Researcher: This site on bacterial cyclic pyranopterin monophosphate synthase sets a strand, with backbone groups that need hydrogen-bond partners, beside a helix bearing both greasy and polar side chains. How does a 63-residue minibinder satisfy both?

The target is: MQKDQGPLTHVDEKGAEPRMVDVGTKDVSRREAEAQARVWLPPEVAEPLREAGFMTKKGAVLTVAQIAGVMGMKMTSQLIPLCHPLAVTGCRLELTLAGDEVVISCRVSCEGKTGVEMEALTGATVAALTVYDMCKALSHDIVIREVRLMGKSGGKRDFSREKAAGGKSA

The starting binder is: GNEITMEEGLEILEDAQEAIEDLPVILGKERHVRLESDKAVVEMSTVIFENGDAVFIRDVEFK

Modeller: Every verdict on binding here, like every structure, comes from prediction rather than measurement. The binder's third strand pairs with the target's strand from Thr89 to Leu97. Along it, binder Asp53 forms a salt bridge with target Arg50, while binder Phe56 and Phe62 reach the target helix. From the binder's first helix, Met6 meets target Met71, and Leu10 and Leu13 meet target Ile67. This design is our reference until a mutant outranks it.

Researcher: What happens with E21Q in the helix, plus G52D and F56M in the third strand?

Modeller: Predicted affinity decreases sharply, and the mutant cannot be placed reliably. In the reference, binder Phe56 rests against target Met55 and Leu62, binder Gly52 grazes the surface, and binder Glu21 has no lasting contact. Losing the ring or crowding the glycine position could be responsible, but the effects cannot be separated.

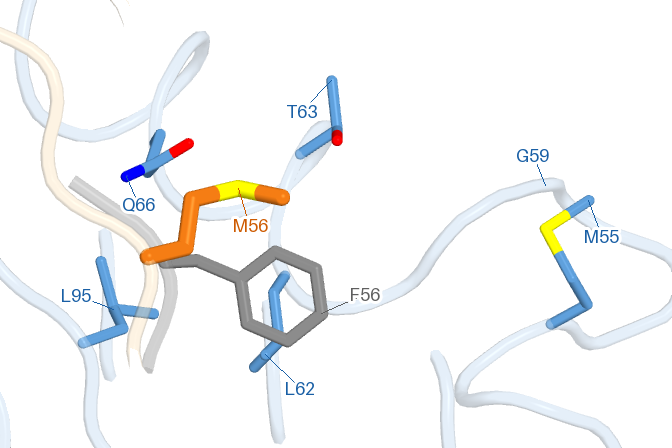
F56M beside target Met55, Leu62 and Gln66, with the old side chain gray, the new one orange and target residues blue. Each close-up shows one of several predicted models, with close polar atoms joined by dashes; the discussion ignores those that don't recur across predictions.

Researcher: And V25L in a loop, with D53R and F62Y in the third strand?

Modeller: This ranks far worse, again without a dependable pose. D53R puts a positive charge where the binder paired with target Arg50, and F62Y adds a hydroxyl to a ring lying against target Met73 and Val88. Either might hurt, and V25L, at a position that only brushes target Thr56, cannot be excluded.

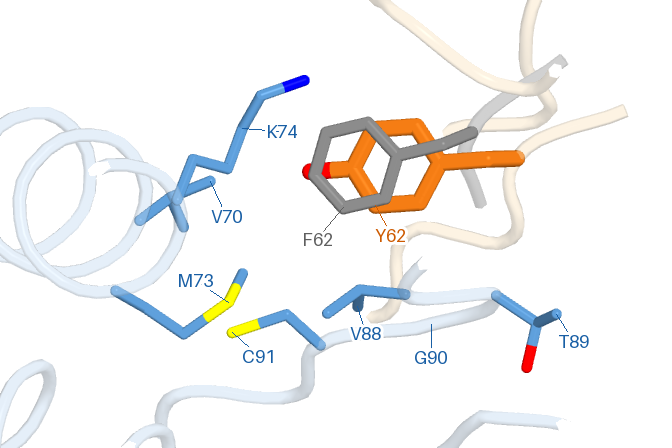
F62Y with target Met73, Lys74 and Val88.

Researcher: What does F62M do alone?

Modeller: It is predicted to impair binding. Methionine keeps the backbone hydrogen bond and packing with target Thr89, but loses the ring's contacts with target Met73, Lys74, Val88 and Gly90. A broad, flat ring seems to span this gap between helix and strand better than a flexible chain.

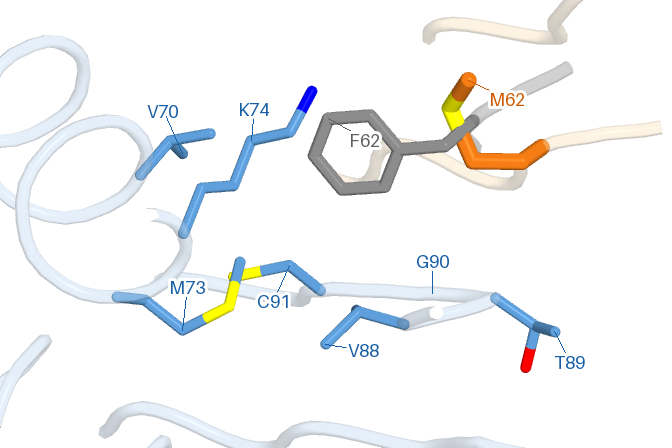
F62M with target Met73, Val88 and Thr89.

Researcher: How about L13H, in the helix?

Modeller: Predicted affinity increases greatly, and this mutant becomes the reference. Histidine lies against target Ile67, as leucine did. Elsewhere, binder Gly52 gains a backbone hydrogen bond to target Lys58 and binder Arg58 reaches target Ile67, although binder Asp59 loses its salt bridge to target Arg92. A ring that can both pack and hydrogen-bond may suit this partly polar helix, but the contacts do not fully explain so large a gain.

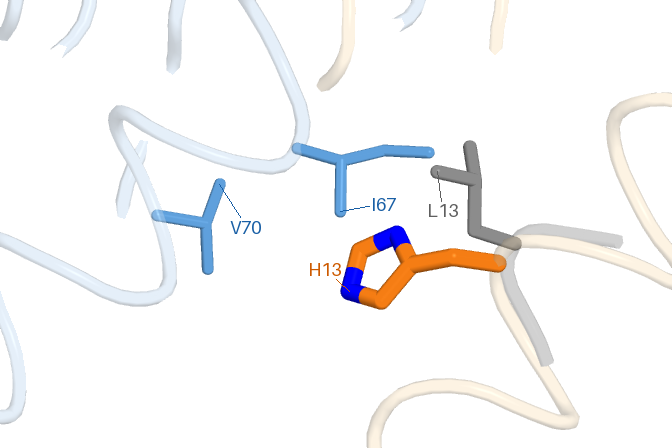
L13H with target Ile67 and Val70, the old binder overlaid on the new pose.

Researcher: With His13 carried forward, what about R58L in the third strand?

Modeller: It underperforms in silico. Leucine preserves the backbone pairing with target Leu93, but gives up arginine's hydrogen bond to target Gln66 and its contact with target Ile67. In this setting, the shorter, nonpolar side chain apparently fails to replace what arginine supplies.

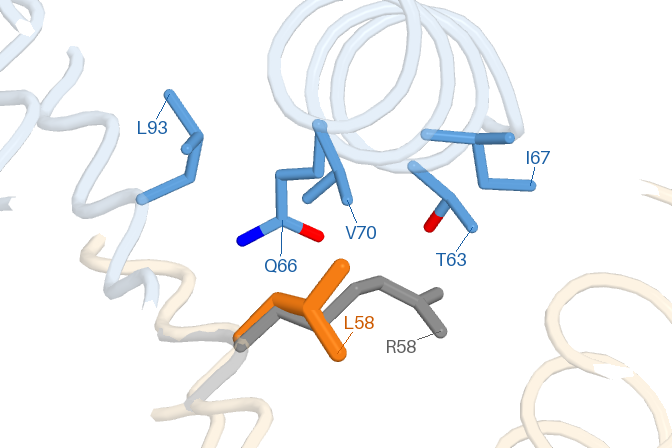
R58L with target Gln66, Ile67 and Leu93.

Researcher: What of G1Y and L27H in loops, together with A19M in the helix?

Modeller: The mutant ranks far worse, and its pose shifts. Binder Tyr1 gains contact with target Pro85, binder His27 lacks leucine's light touch on target Met55, and binder Met19 stays off the interface. Binder Gln17 also leaves target Thr63. The shift may cost more than tyrosine adds, though no single mutation can be blamed.

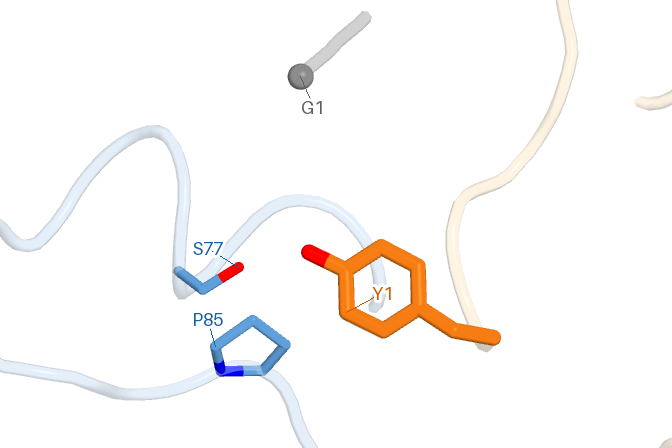
G1Y with target Ser77 and Pro85, the old binder overlaid on the new pose.

Researcher: How does G9L, in the helix, fare?

Modeller: Predicted affinity is essentially unchanged, so the reference stands. Where glycine had no lasting contact, leucine skims target Val70 and Lys74. Binder Glu3 gains a salt bridge to that lysine, and binder Met6 reaches target Lys74 and Met75. Extra contacts need not mean a better rank.

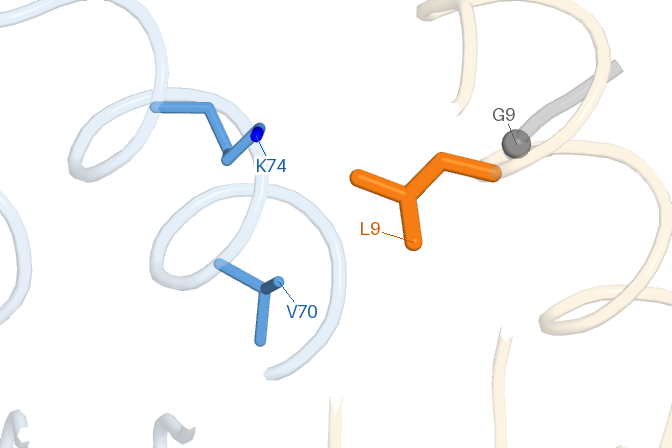
G9L with target Val70 and Lys74.

Researcher: And D22P, further along the helix?

Modeller: It is predicted to impair binding severely. Neither residue holds a target contact, yet the pose moves, separating binder Gln17 from target Thr63 and binder Gly52 from target Lys58. Proline lacks the amide hydrogen that helices use, so it may distort the scaffold.

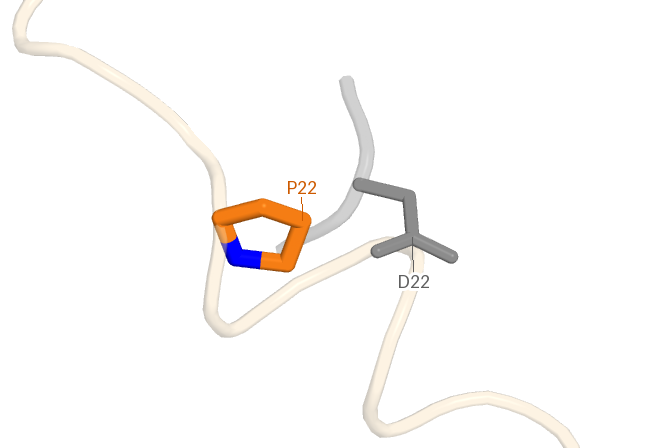
D22P, the old binder overlaid on the new pose, with no target residue near enough to draw.

Researcher: What about G52F, at the start of the third strand?

Modeller: Predicted affinity decreases steeply. The glycine's backbone was hydrogen-bonded to target Lys58, whereas the mutant has no trustworthy placement. This position may lack room for a side chain, or need glycine's backbone freedom, which would also fit the mutant containing G52D.

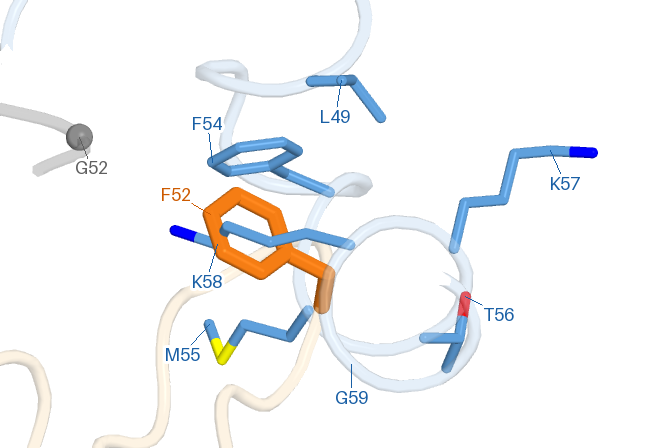
G52F overlaid on the earlier pose, with target Phe54, Met55 and Lys58.

Researcher: And D59E, in the same strand?

Modeller: It ranks about the same. Both acids lie against target Arg92, so the extra length seems unimportant.

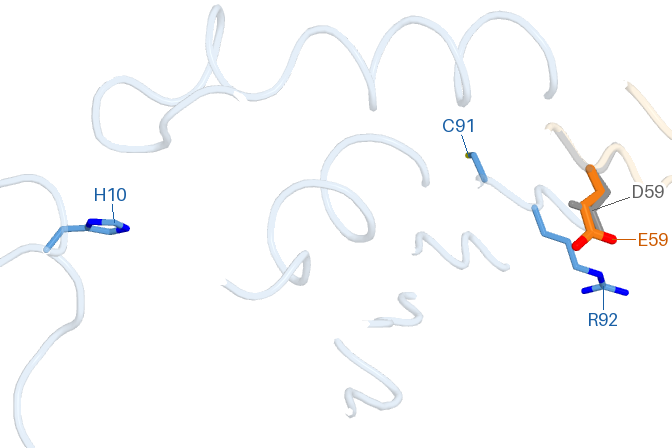
D59E with target His10, Cys91 and Arg92.

Researcher: What does G1S do at the amino terminus?

Modeller: Predicted binding holds level. Neither glycine nor serine engages the target steadily, and the reference keeps glycine.

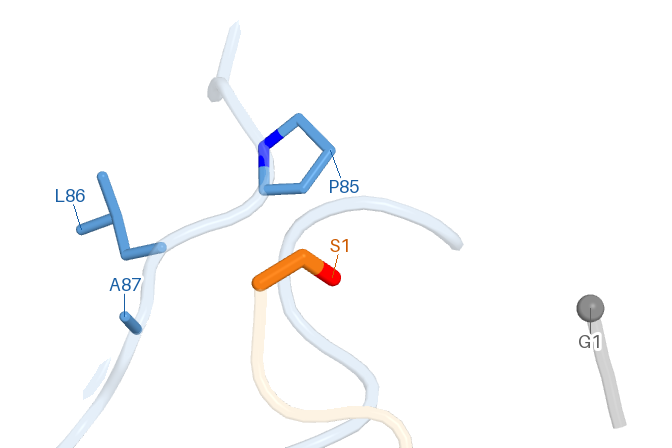
G1S with target Pro85, Leu86 and Ala87, the old binder overlaid on the new pose.

Researcher: Suppose H32Y, in the first strand, joins R58L and D59E?

Modeller: That combination ranks worse. Binder position 32 has no lasting contact either way, and binder Glu59 stays against target Arg92. Binder Leu58 again forfeits the hydrogen bond to target Gln66 and the contact with target Ile67. This resembles R58L alone, though H32Y may contribute.

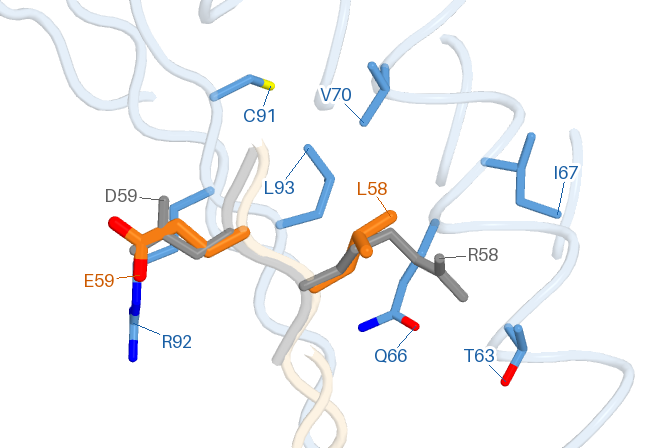
R58L and D59E with target Gln66, Ile67 and Arg92.

Researcher: What about D59P, E61H and F62S, all in the third strand?

Modeller: The mutant underperforms badly in silico, with no reliable pose. Before, binder Asp59 lay against target Arg92, binder Glu61 grazed target Thr89, and binder Phe62 spanned the target's helix and strand. Proline could disrupt strand pairing, and serine cannot cover what the ring did, but their shares are unknown.

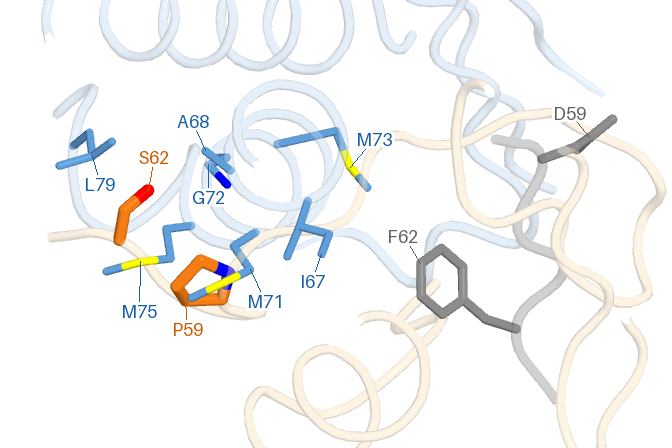
F62S and D59P overlaid on the earlier pose, with target Ile67, Met71 and Met73.

Researcher: And H32M by itself?

Modeller: It ranks far worse. Neither side chain steadily touches the target, although binder Gly52 loses target Lys58 and binder Phe56 loses target Gly59. An effect on the binder's fold is possible, but the contacts leave the size of the drop unexplained.

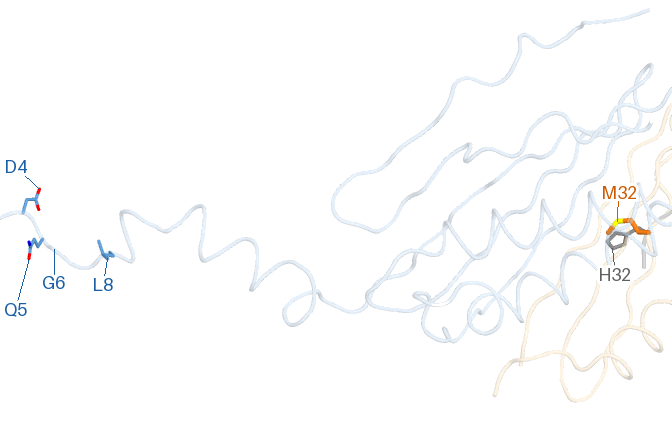
H32M with target Asp4, Gln5, Gly6 and Leu8.

Researcher: How do A19D in the helix, E30I in a loop and R58H fare together?

Modeller: Predicted affinity decreases greatly, and no convincing pose emerges. Of the original residues, only binder Arg58 had steady contacts, with target Gln66, Ile67 and Leu93. Histidine may lack its reach, or aspartate may destabilize the helix; this mutant cannot distinguish the causes.

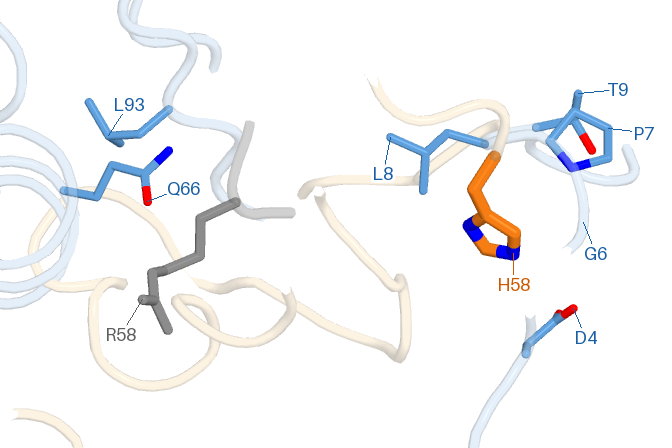
R58H overlaid on the earlier pose, with target Leu8, Gln66 and Leu93.

Researcher: How about E3N in the opening loop, together with G9L and R58L?

Modeller: This outperforms the reference in silico and replaces it, so all three mutations carry forward. Binder Leu9, Leu10 and Leu58 now gather around target Ile67, while binder Asn3, like the glutamate before it, has no lasting contact. A shared hydrophobic patch may repay the lost hydrogen bond to target Gln66. Since G9L alone is neutral and R58L alone ranks worse, the mutations appear to depend on one another, and E3N may play a part.

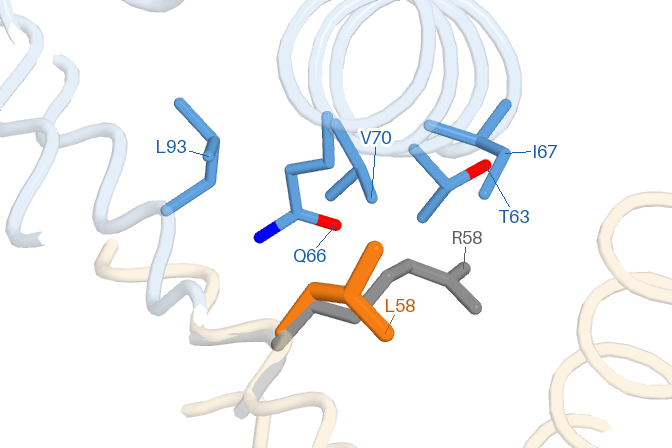
R58L with target Thr63, Gln66, Ile67 and Val70.

Researcher: What does V60L do in the third strand?

Modeller: The rank hardly moves, so valine stays. Leucine keeps the backbone pairing with target Cys91 and reaches target Val70, but binder Phe62 loses target Met73 and Lys74. The gain and loss may cancel.

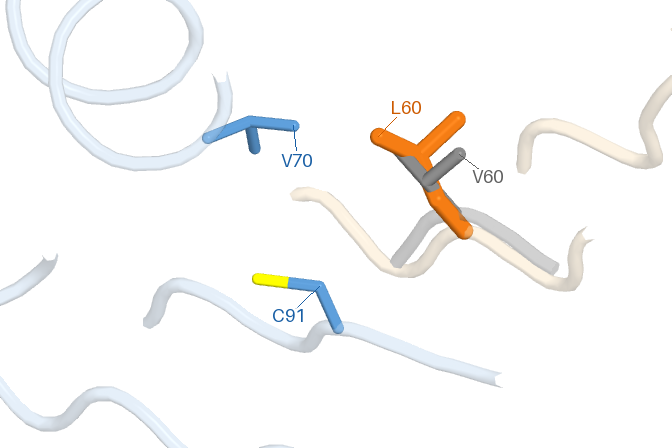
V60L with target Val70 and Cys91.

Researcher: And D53M, E61T and F62N along that strand?

Modeller: Together they are predicted to impair binding. Binder Met53 touches target Thr96 and Ala98 but loses the salt bridge to target Arg50 and the hydrogen bond to target Gly99. Binder Asn62 trades the ring's packing for a hydrogen bond to the backbone of target Val88, while binder position 61 remains peripheral. Either end of the strand could account for the decline.

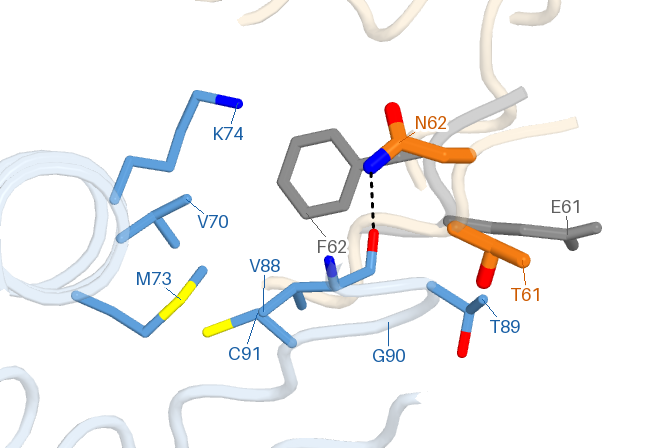
F62N and E61T with target Val88, Thr89 and Gly90.

Researcher: What about D22A in the helix?

Modeller: Predicted affinity stays about level, and neither residue has a steady target contact. Although the reference has changed since D22P, this suggests the trouble there comes from adding proline more than from removing the acid.

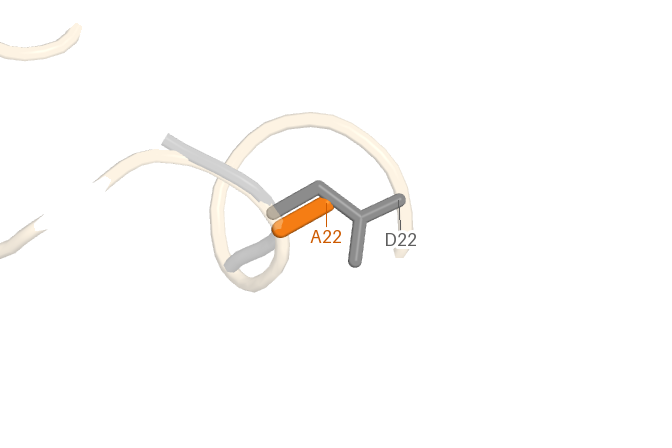
D22A, with no target residue near enough to draw.

Researcher: Which design ranks best overall?

Modeller: The one carrying E3N, G9L, L13H and R58L, which ranks far better than the start and has a confidently predicted interface. In it, binder His13 lies against target Ile67 and hydrogen-bonds to the backbone of target Thr63.

Its sequence is: GNNITMEELLEIHEDAQEAIEDLPVILGKERHVRLESDKAVVEMSTVIFENGDAVFILDVEFK

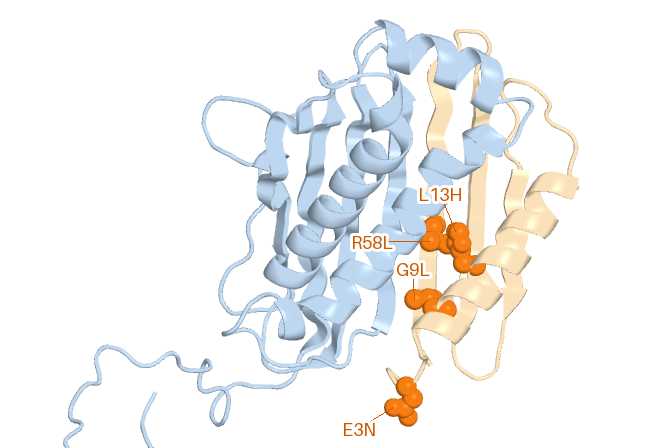
The whole final complex, target pale blue and binder pale orange, with side chains that differ from the start as orange spheres.

Researcher: So what does this target want from a binder?

Modeller: The predictions favor a binder strand whose backbone, at positions 54, 56, 58, 60 and 62, pairs with the target's strand. At binder position 62 they favor phenylalanine, spanning target Met73 and Val88. The best design also keeps binder Asp53 against target Arg50 and binder Phe56 against target Leu62, though those two are only ever changed alongside other positions.

Against the target helix, they favor histidine over leucine at binder position 13, with a hydrophobic patch around target Ile67. Binder position 58 depends on context: arginine ranks better in a direct swap, and leucine comes out ahead only with Leu9 and Asn3.

They disfavor bulk at binder Gly52, proline at binder position 22, and probably proline in the pairing strand. They also warn against treating residues off the interface as free to change, since methionine in place of binder His32 ranks far worse without any steady target contact of its own.